An arginine standing among isoleucines and valines gives this binding site its character: a positive charge on an otherwise largely greasy helical surface. It belongs to cyclic pyranopterin monophosphate synthase 2 from Neisseriaceae, an enzyme of molybdenum cofactor synthesis, and the chain used here may be only one domain of it. The binder is a small helical protein of 87 residues. Every structure and every outcome below was computed by a model rather than measured, so whether any of these designs really binds is unknown.

Target sequence: MIEFPNQPDFPEQHTAVAVGTINMSQQAVRVLIENATEKASILTIARVAAIQNIKQSGNLIPLHLPGRIIGVQVDFDINVELACLKATLTVQANSNGSIATEALTGLNLALLSVYDMMKDVDRNMMLSGIRLESETSSEGRPFLFDNAYENINF

Starting binder sequence: MRERRFERFNDYFAEFVSEFYFDPPFRDNPDLLEKFLEMIEEFIEIVRELLRHGGPSPRAYERLIEVAEEVIDEVKRRLARLRRRRR

The arginine is target Arg47. Around it on the target's helices lie Thr44, Ile45, Val48 and Ile51, with Lys55 further along and the strand residues Ile70, Gly71 and Val72 beside them. In the starting model, the binder's first helix ran over this surface, with Phe13, Ala14, Ser18, Tyr21 and Phe22 facing the target. Helices 3 and 4 added Phe43, Ile46, Ala60 and Leu64. Each step below was judged against the parent sequence, meaning the best design up to that point.

The first step was F22I, near the end of the binder's helix 1. Under this mutation, the interface with the target was predicted to become far weaker, and the parent sequence stayed as it was. Phe22 had packed against target Lys55, Ile69, Ile70 and Val72. With isoleucine the model found no placement it could trust, so no new contacts can be read. Isoleucine is greasy but smaller than phenylalanine and lacks its flat ring, which probably left this patch poorly filled.

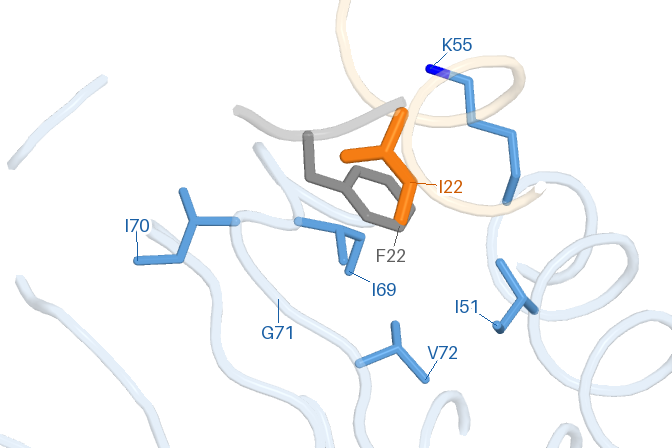
Close-up of F22I, with the old side chain in gray, the new one in orange and target residues Ile51, Lys55, Ile69, Ile70, Gly71 and Val72 in blue. These views use one predicted model apiece and draw its polar contacts as dashes; the discussion ignores those that don't recur across predictions.

Consider next A60I made together with Y61V, both on helix 4. Relative to the parent sequence, the predicted affinity of this binder for the target was raised, and the pair was carried forward. Ala60 had packed on target Met117, while Tyr61 had only grazed Asn35 and Ala40. Afterwards Ile60 packed on Asn35 and Ile42, and Val61 made no lasting contact. The whole pose shifted, and binder Arg59 gained a side-chain hydrogen bond to the backbone of target Asp116. The larger greasy side chain at 60 may have helped, but the two mutations came together and neither can be credited alone.

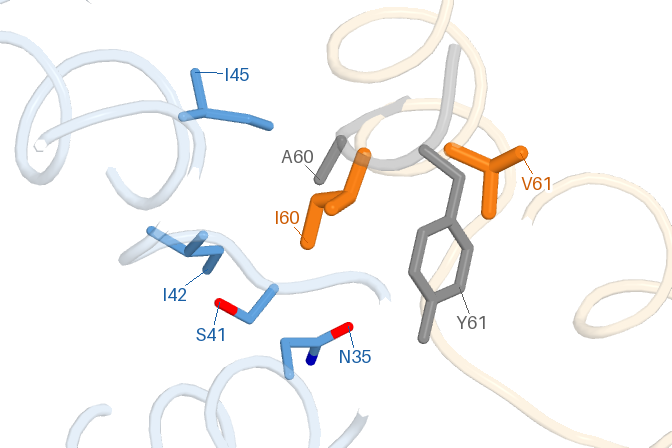
Close-up of A60I and Y61V, the old binder laid onto the new pose, with target residues Asn35, Ser41, Ile42 and Ile45.

Y21A changed the residue next to Phe22 on helix 1. Its predicted affinity was badly compromised, and the mutation was dropped. Tyr21 had packed on target Ile51, Gln52 and Lys55 and had hydrogen-bonded to Gln52. The model could not place the alanine variant with confidence. Alanine has neither the ring nor the hydroxyl, so both kinds of contact were presumably forfeited.

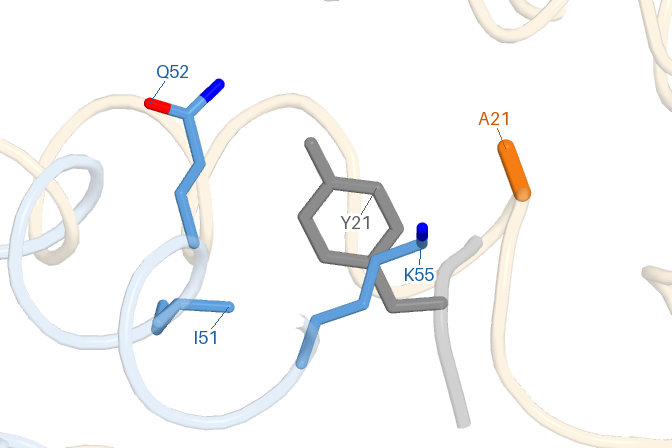
Close-up of Y21A, the variant laid onto the earlier design's pose, with target residues Ile51, Gln52 and Lys55.

S18R came one helical turn earlier. Honestly, the mutant looked like a large step backward in predicted binding, and the parent sequence was kept. Ser18 had packed on target Ile51 while its side chain hydrogen-bonded to the backbone of Val72. No reliable pose emerged with arginine. A long, charged side chain was probably a poor replacement for a small one beside an isoleucine.

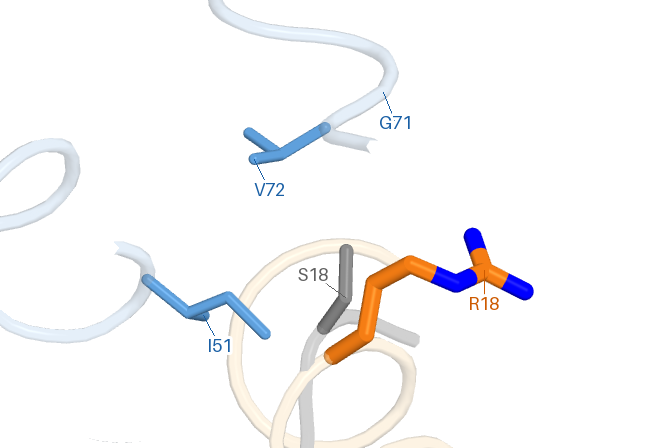
Close-up of S18R with target residues Ile51, Gly71 and Val72.

F22Y returned to position 22, this time keeping the aromatic ring. The predicted change in binding was a decrease, a plain one, and the mutation was not kept. Phe22 now packed on target Lys55, Ile69, Ile70, Gly71 and Val72. Tyr22 held most of these, added Ile51 and Ile54, and hydrogen-bonded to the backbone of Ile51. Elsewhere, binder Asn10 lost its packing on Lys39 and Tyr21 lost Ile51. The added hydroxyl, polar in greasy surroundings, may have cost more than its hydrogen bond returned.

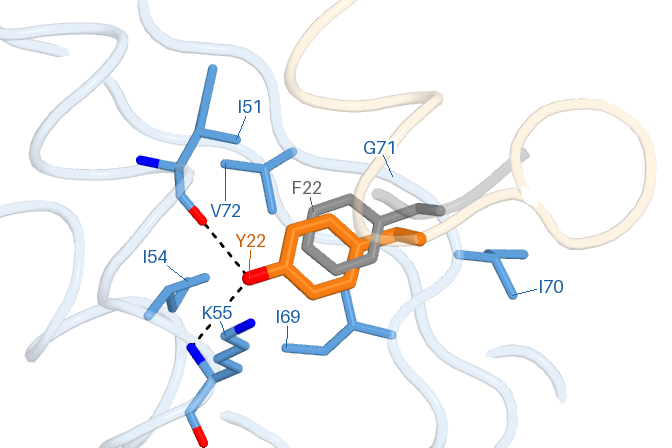
Close-up of F22Y with target residues Ile51, Ile54, Lys55, Ile69, Ile70, Gly71 and Val72.

The next step joined A14V and Y21F, both on helix 1. The double mutant was, by prediction, probably a much worse binder, and it was set aside. Val14 packed on target Arg47 just as Ala14 had. Phe21 still packed on Gln52 and Lys55 but lost Ile51 and the hydrogen bond to Gln52. Binder Asp11 gained a salt bridge with Arg47, and Asn10 and Phe22 each found a new packing partner, yet Ser18 lost its hydrogen bond to the Val72 backbone. The missing tyrosine hydroxyl is a plausible cause, though this pair could not separate the two mutations.

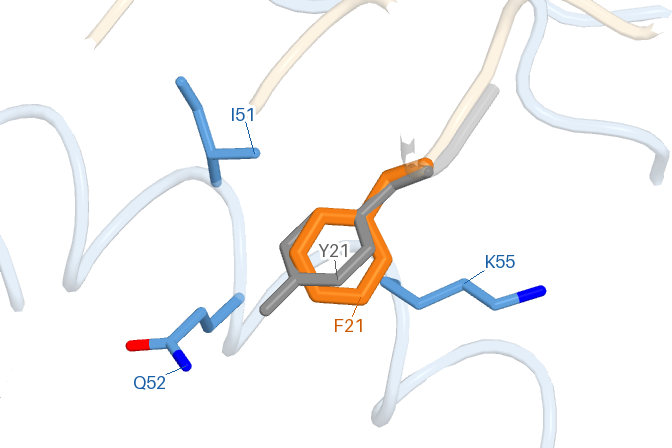
Close-up of Y21F, from the step that also carried A14V, with target residues Ile51, Gln52 and Lys55.

E70S lay on helix 4, at the rim of the interface. Under it, the interface with the target was predicted to become stronger, and serine was carried forward. Glu70 had come only marginally near target Gln52, and Ser70 did no more. The one other recorded change was a loss, Asn10 no longer packing on Lys39. These contacts do not explain the gain.

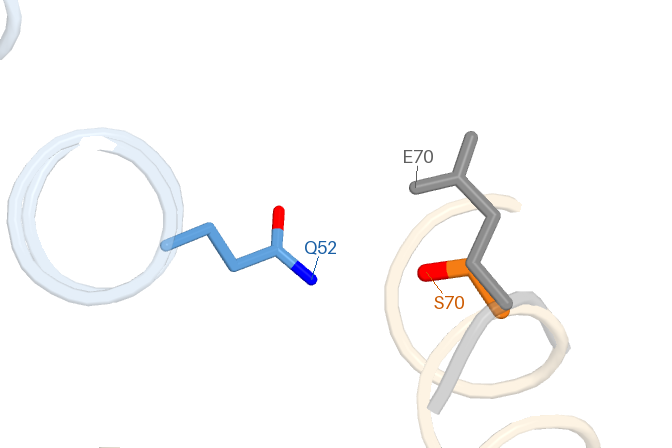
Close-up of E70S with target residue Gln52.

Consider N10A, on the first half of helix 1. Relative to the parent sequence, the predicted affinity was lowered greatly, and asparagine stayed. Asn10 had made only slight contact with target Glu38 and Lys39, and the alanine variant gave no trustworthy pose. Such slender contacts do not account for so large a loss.

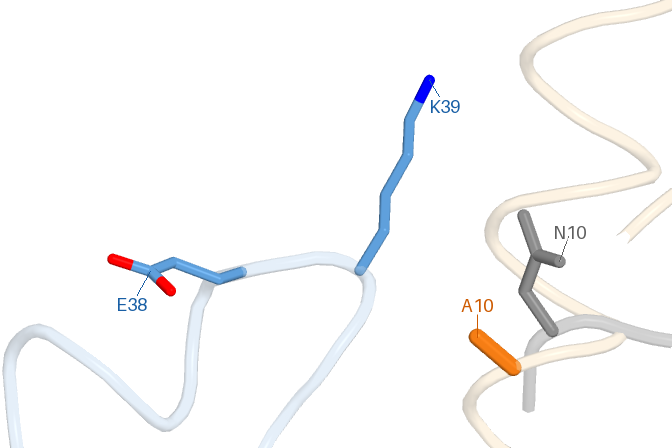
Close-up of N10A with target residues Glu38 and Lys39.

V47W on helix 3 was paired with E74N on helix 4. The predicted affinity was compromised, plainly though not drastically, and the pair was rejected. Val47 had made no steady contact; the Trp47 side chain hydrogen-bonded to the backbone of target Lys39. Position 74 skimmed Gln52 before and after. Binder Phe9 and Asn10 also gained contacts around Thr37, Glu38 and Lys39, but Val17 lost Val48 and Ser18 lost its hydrogen bond to the Val72 backbone. The bulky tryptophan may have drawn the binder toward one end of the site at the other's expense, but the two mutations remain unseparated.

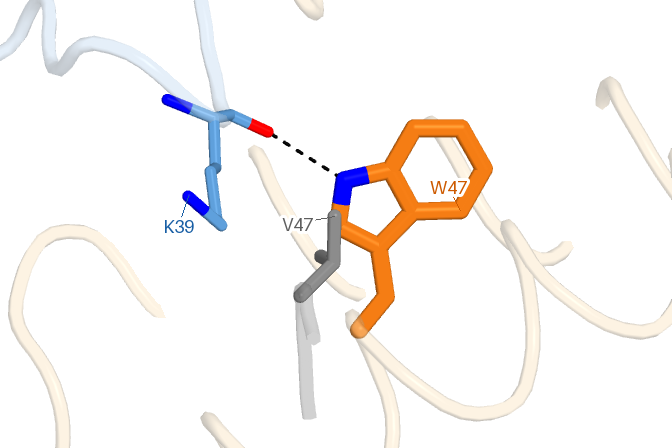
Close-up of V47W, from the step that also carried E74N, with target residue Lys39.

V61H revisited a position that had already gone from tyrosine to valine. Honestly, the mutant looked like an improvement in predicted binding, and histidine joined the parent sequence. Val61 had touched nothing steadily, whereas His61 packed on target Thr37 and hydrogen-bonded to Ser41. Nearby, binder Leu50 gained packing on Thr37, and Ser57 packed on and hydrogen-bonded to Glu38, while Arg59 lost a hydrogen bond to the Met117 backbone. Histidine can hydrogen-bond where valine's side chain cannot, which probably suited this more polar edge.

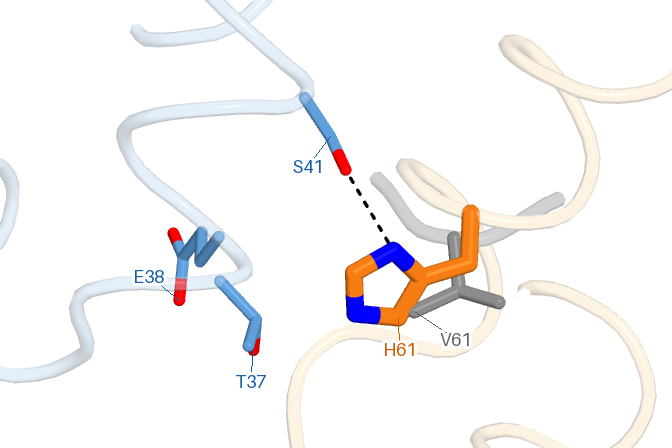
Close-up of V61H with target residues Thr37, Glu38 and Ser41.

L50V shortened a side chain on helix 3. The predicted change in binding was a decrease, and leucine was retained. Leu50 had packed on target Thr37; Val50 reached nothing steadily. Binder Glu3 and Phe6 also lost their packing on this part of the target, while Ser57 gained a hydrogen bond to Asn35 and His61 packed on Ala40. Valine was probably too short to span the gap.

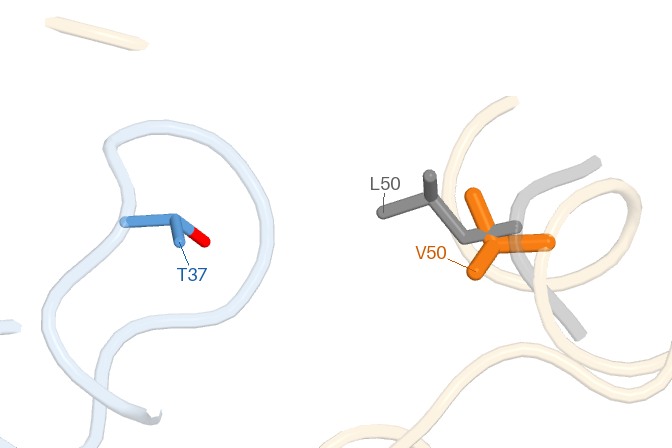
Close-up of L50V with target residue Thr37.

S18D and Y21A were then made together on helix 1. The double mutant was, by prediction, probably a much worse binder, and the parent sequence stood. At stake were Ser18's packing on target Ile51 and its hydrogen bond to the Val72 backbone, along with Tyr21's contacts to Ile51, Gln52 and Lys55. No dependable pose was found. Y21A alone had brought a similarly large loss in an earlier parent, so the share owed to S18D is unknown.

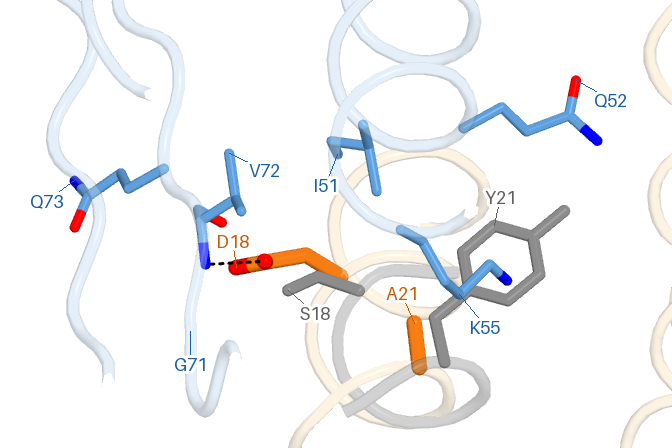
Close-up of S18D and Y21A with target residues Ile51, Gln52, Lys55, Gly71, Val72 and Gln73.

Y21F was next tried by itself. Under it, the interface with the target was predicted to become far weaker, and tyrosine was kept. Phe21 packed on target Ile51, Gln52 and Lys55 exactly as Tyr21 had, and only the hydrogen bond to Gln52 disappeared. Because the ring remained, the loss most likely traces to the hydroxyl.

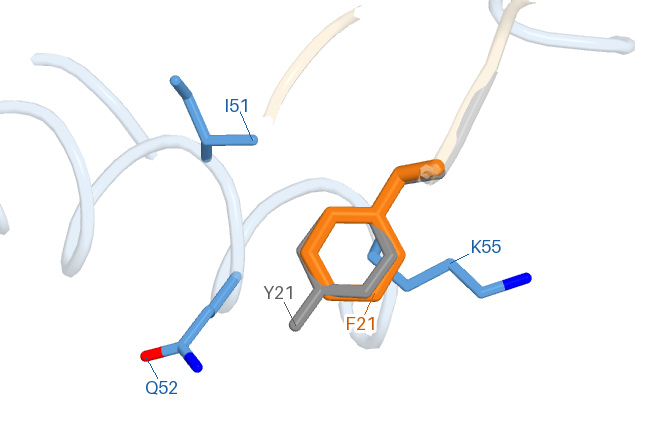
Close-up of Y21F with target residues Ile51, Gln52 and Lys55.

Consider F6L, near the start of helix 1. Relative to the parent sequence, the predicted affinity was neither raised nor lowered, and phenylalanine stayed. Phe6 had packed on target Thr37 and Ala40; Leu6 kept only Thr37. Binder Asn10 and Ser70 gained hydrogen bonds, while Glu3, Phe22 and Leu50 each lost a packing contact. Leucine is still greasy, which may be enough at this position.

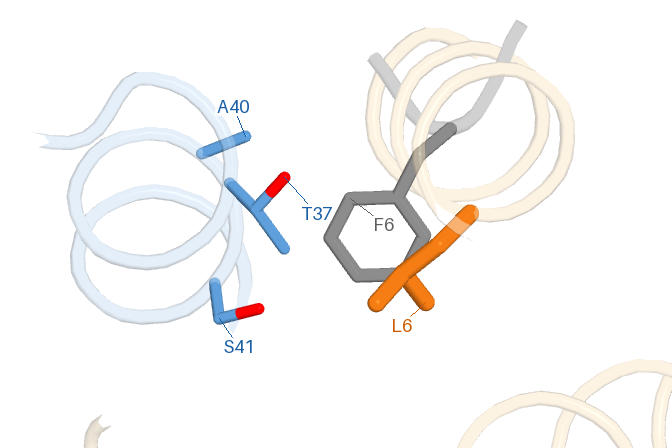
Close-up of F6L with target residues Thr37, Ala40 and Ser41.

N10A came back, now joined by V17T on the same helix. The predicted affinity was essentially unaltered, and the pair was not adopted. Asn10 had by now packed on target Ala40 and Thr44 and hydrogen-bonded to Thr44; Ala10 kept only the packing on Thr44. Val17 had packed on Val48, which Thr17 merely brushed, along with Ile51. N10A alone had been far more damaging before histidine arrived at 61, and the contacts do not explain the difference.

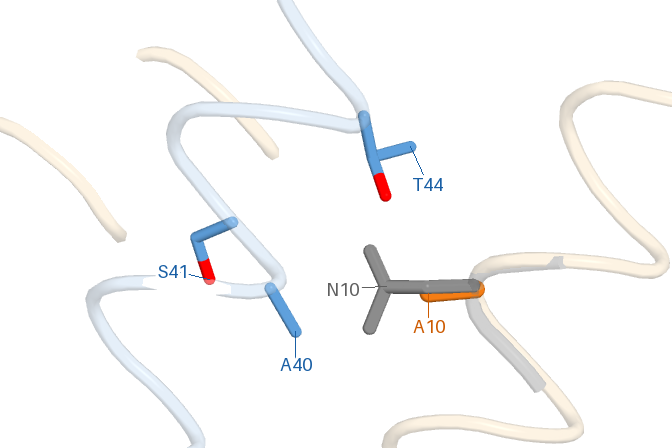
Close-up of N10A, from the step that also carried V17T, with target residues Ala40, Ser41 and Thr44.

S57Y, in the loop before helix 4, was combined with I60T. Honestly, the double mutant looked like a step backward in predicted binding, and it was discarded. Ser57 had packed on and hydrogen-bonded to target Glu38; Tyr57 packed on Asn35 and Glu38 and hydrogen-bonded to Glu34 instead. Ile60 had packed on Ser41, Ile42 and Met117, and Thr60 lost Met117. Threonine's smaller, more polar side chain may have contributed, but the pair leaves the blame undivided.

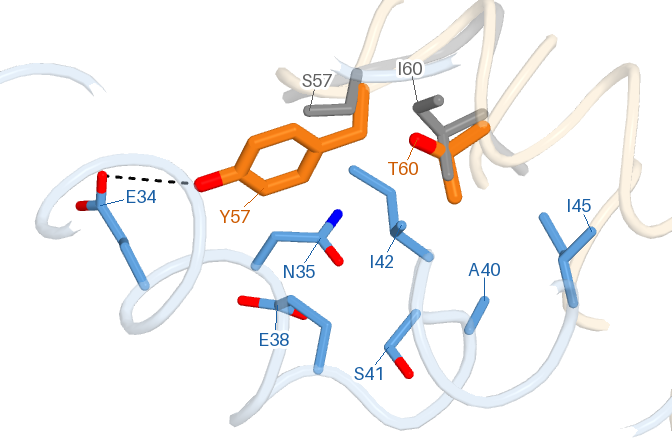
Close-up of I60T and S57Y with target residues Glu34, Asn35, Glu38, Ala40, Ser41, Ile42 and Ile45.

R27N fell on helix 2. The predicted change in binding was none, and arginine was left in place. Neither side chain made steady contact with the target, which fits the flat result.

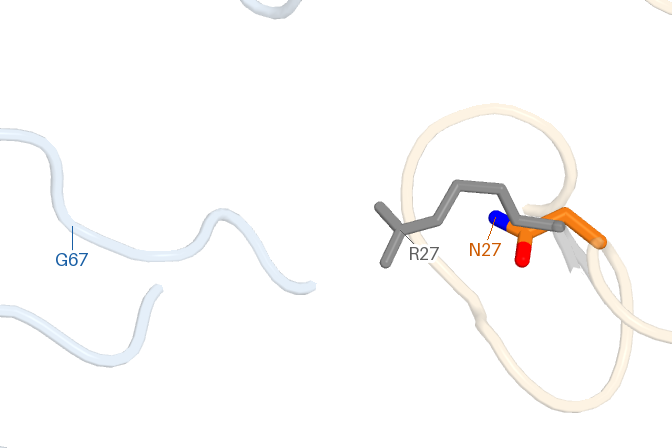
Close-up of R27N with target residue Gly67.

N10E on helix 1 was coupled with R63M on helix 4. The double mutant was, by prediction, probably a much worse binder, and the parent sequence was retained. Glu10 gave up Ala40 and Thr44 for packing on target Lys39. Arg63 had packed on Ile45 and formed a salt bridge with Asp116; Met63 packed on Met117 instead. Binder Glu3 and Phe6 lost their packing on the target, and Arg59 came near the like charge of Lys119. Methionine cannot replace the lost salt bridge, a likely part of the damage, though N10E was never tested alone.

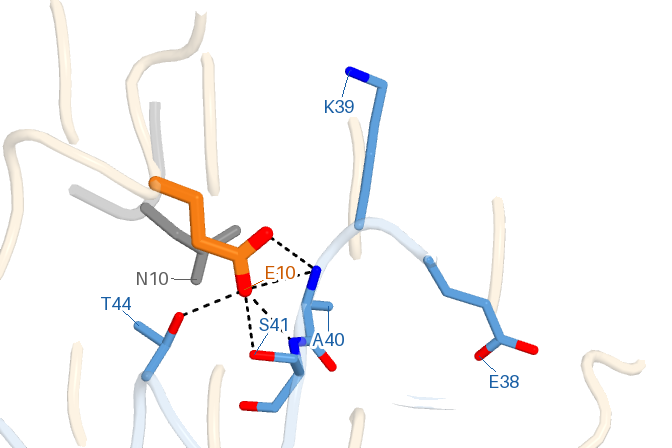
Close-up of N10E, from the step that also carried R63M, with target residues Glu38, Lys39, Ala40, Ser41 and Thr44.

The best design overall was therefore the starting sequence with A60I, Y61H and E70S, predicted to bind far better than the start.

Final binder sequence: MRERRFERFNDYFAEFVSEFYFDPPFRDNPDLLEKFLEMIEEFIEIVRELLRHGGPSPRIHERLIEVAESVIDEVKRRLARLRRRRR

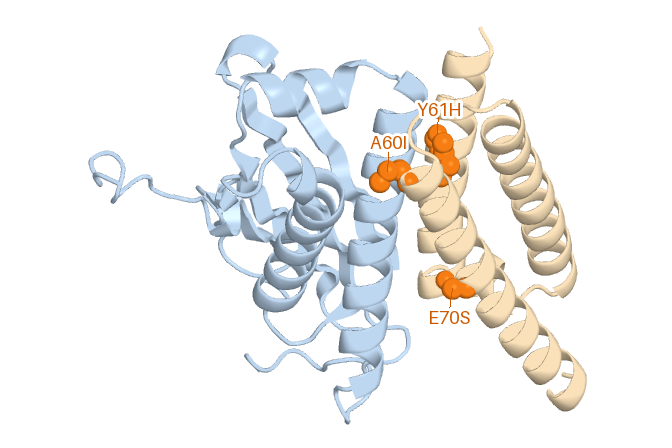
The whole final complex, with the target in pale blue, the binder in pale orange and the side chains that differ from the start as orange spheres.

What this target wants, as far as the predictions favor anything, is a helix whose side chains are matched closely to its greasy surface and the few polar groups around it. Position 22 called for phenylalanine, against target Lys55 and the Ile69 to Val72 stretch; both a smaller aliphatic and a more polar ring were predicted to be worse. Position 21 called for a full tyrosine, ring and hydroxyl together, to pack on Ile51 and Lys55 and hydrogen-bond to Gln52. Position 18 favored a small, uncharged serine. Arginine there was costly, and aspartate is suspect but was tested only alongside Y21A.

On the other side of the site, position 50 favored leucine's reach to Thr37, and position 61 favored histidine over valine, beside Thr37 and Ser41. A large aliphatic at 60, near Ile42 and Met117, is a reasonable choice, although both tests of it came with a second mutation. Arg63 facing Asp116 is worth keeping on the same cautious terms. Serine at 70 was favored over glutamate for reasons the contacts do not show. Position 6 tolerated leucine, position 27 appeared free to vary, and position 10 gave answers that depended on its surroundings. The things to avoid are trimming the aromatic residues at 21 and 22, placing a long charged side chain at 18, and trading established contacts for new ones at the edge.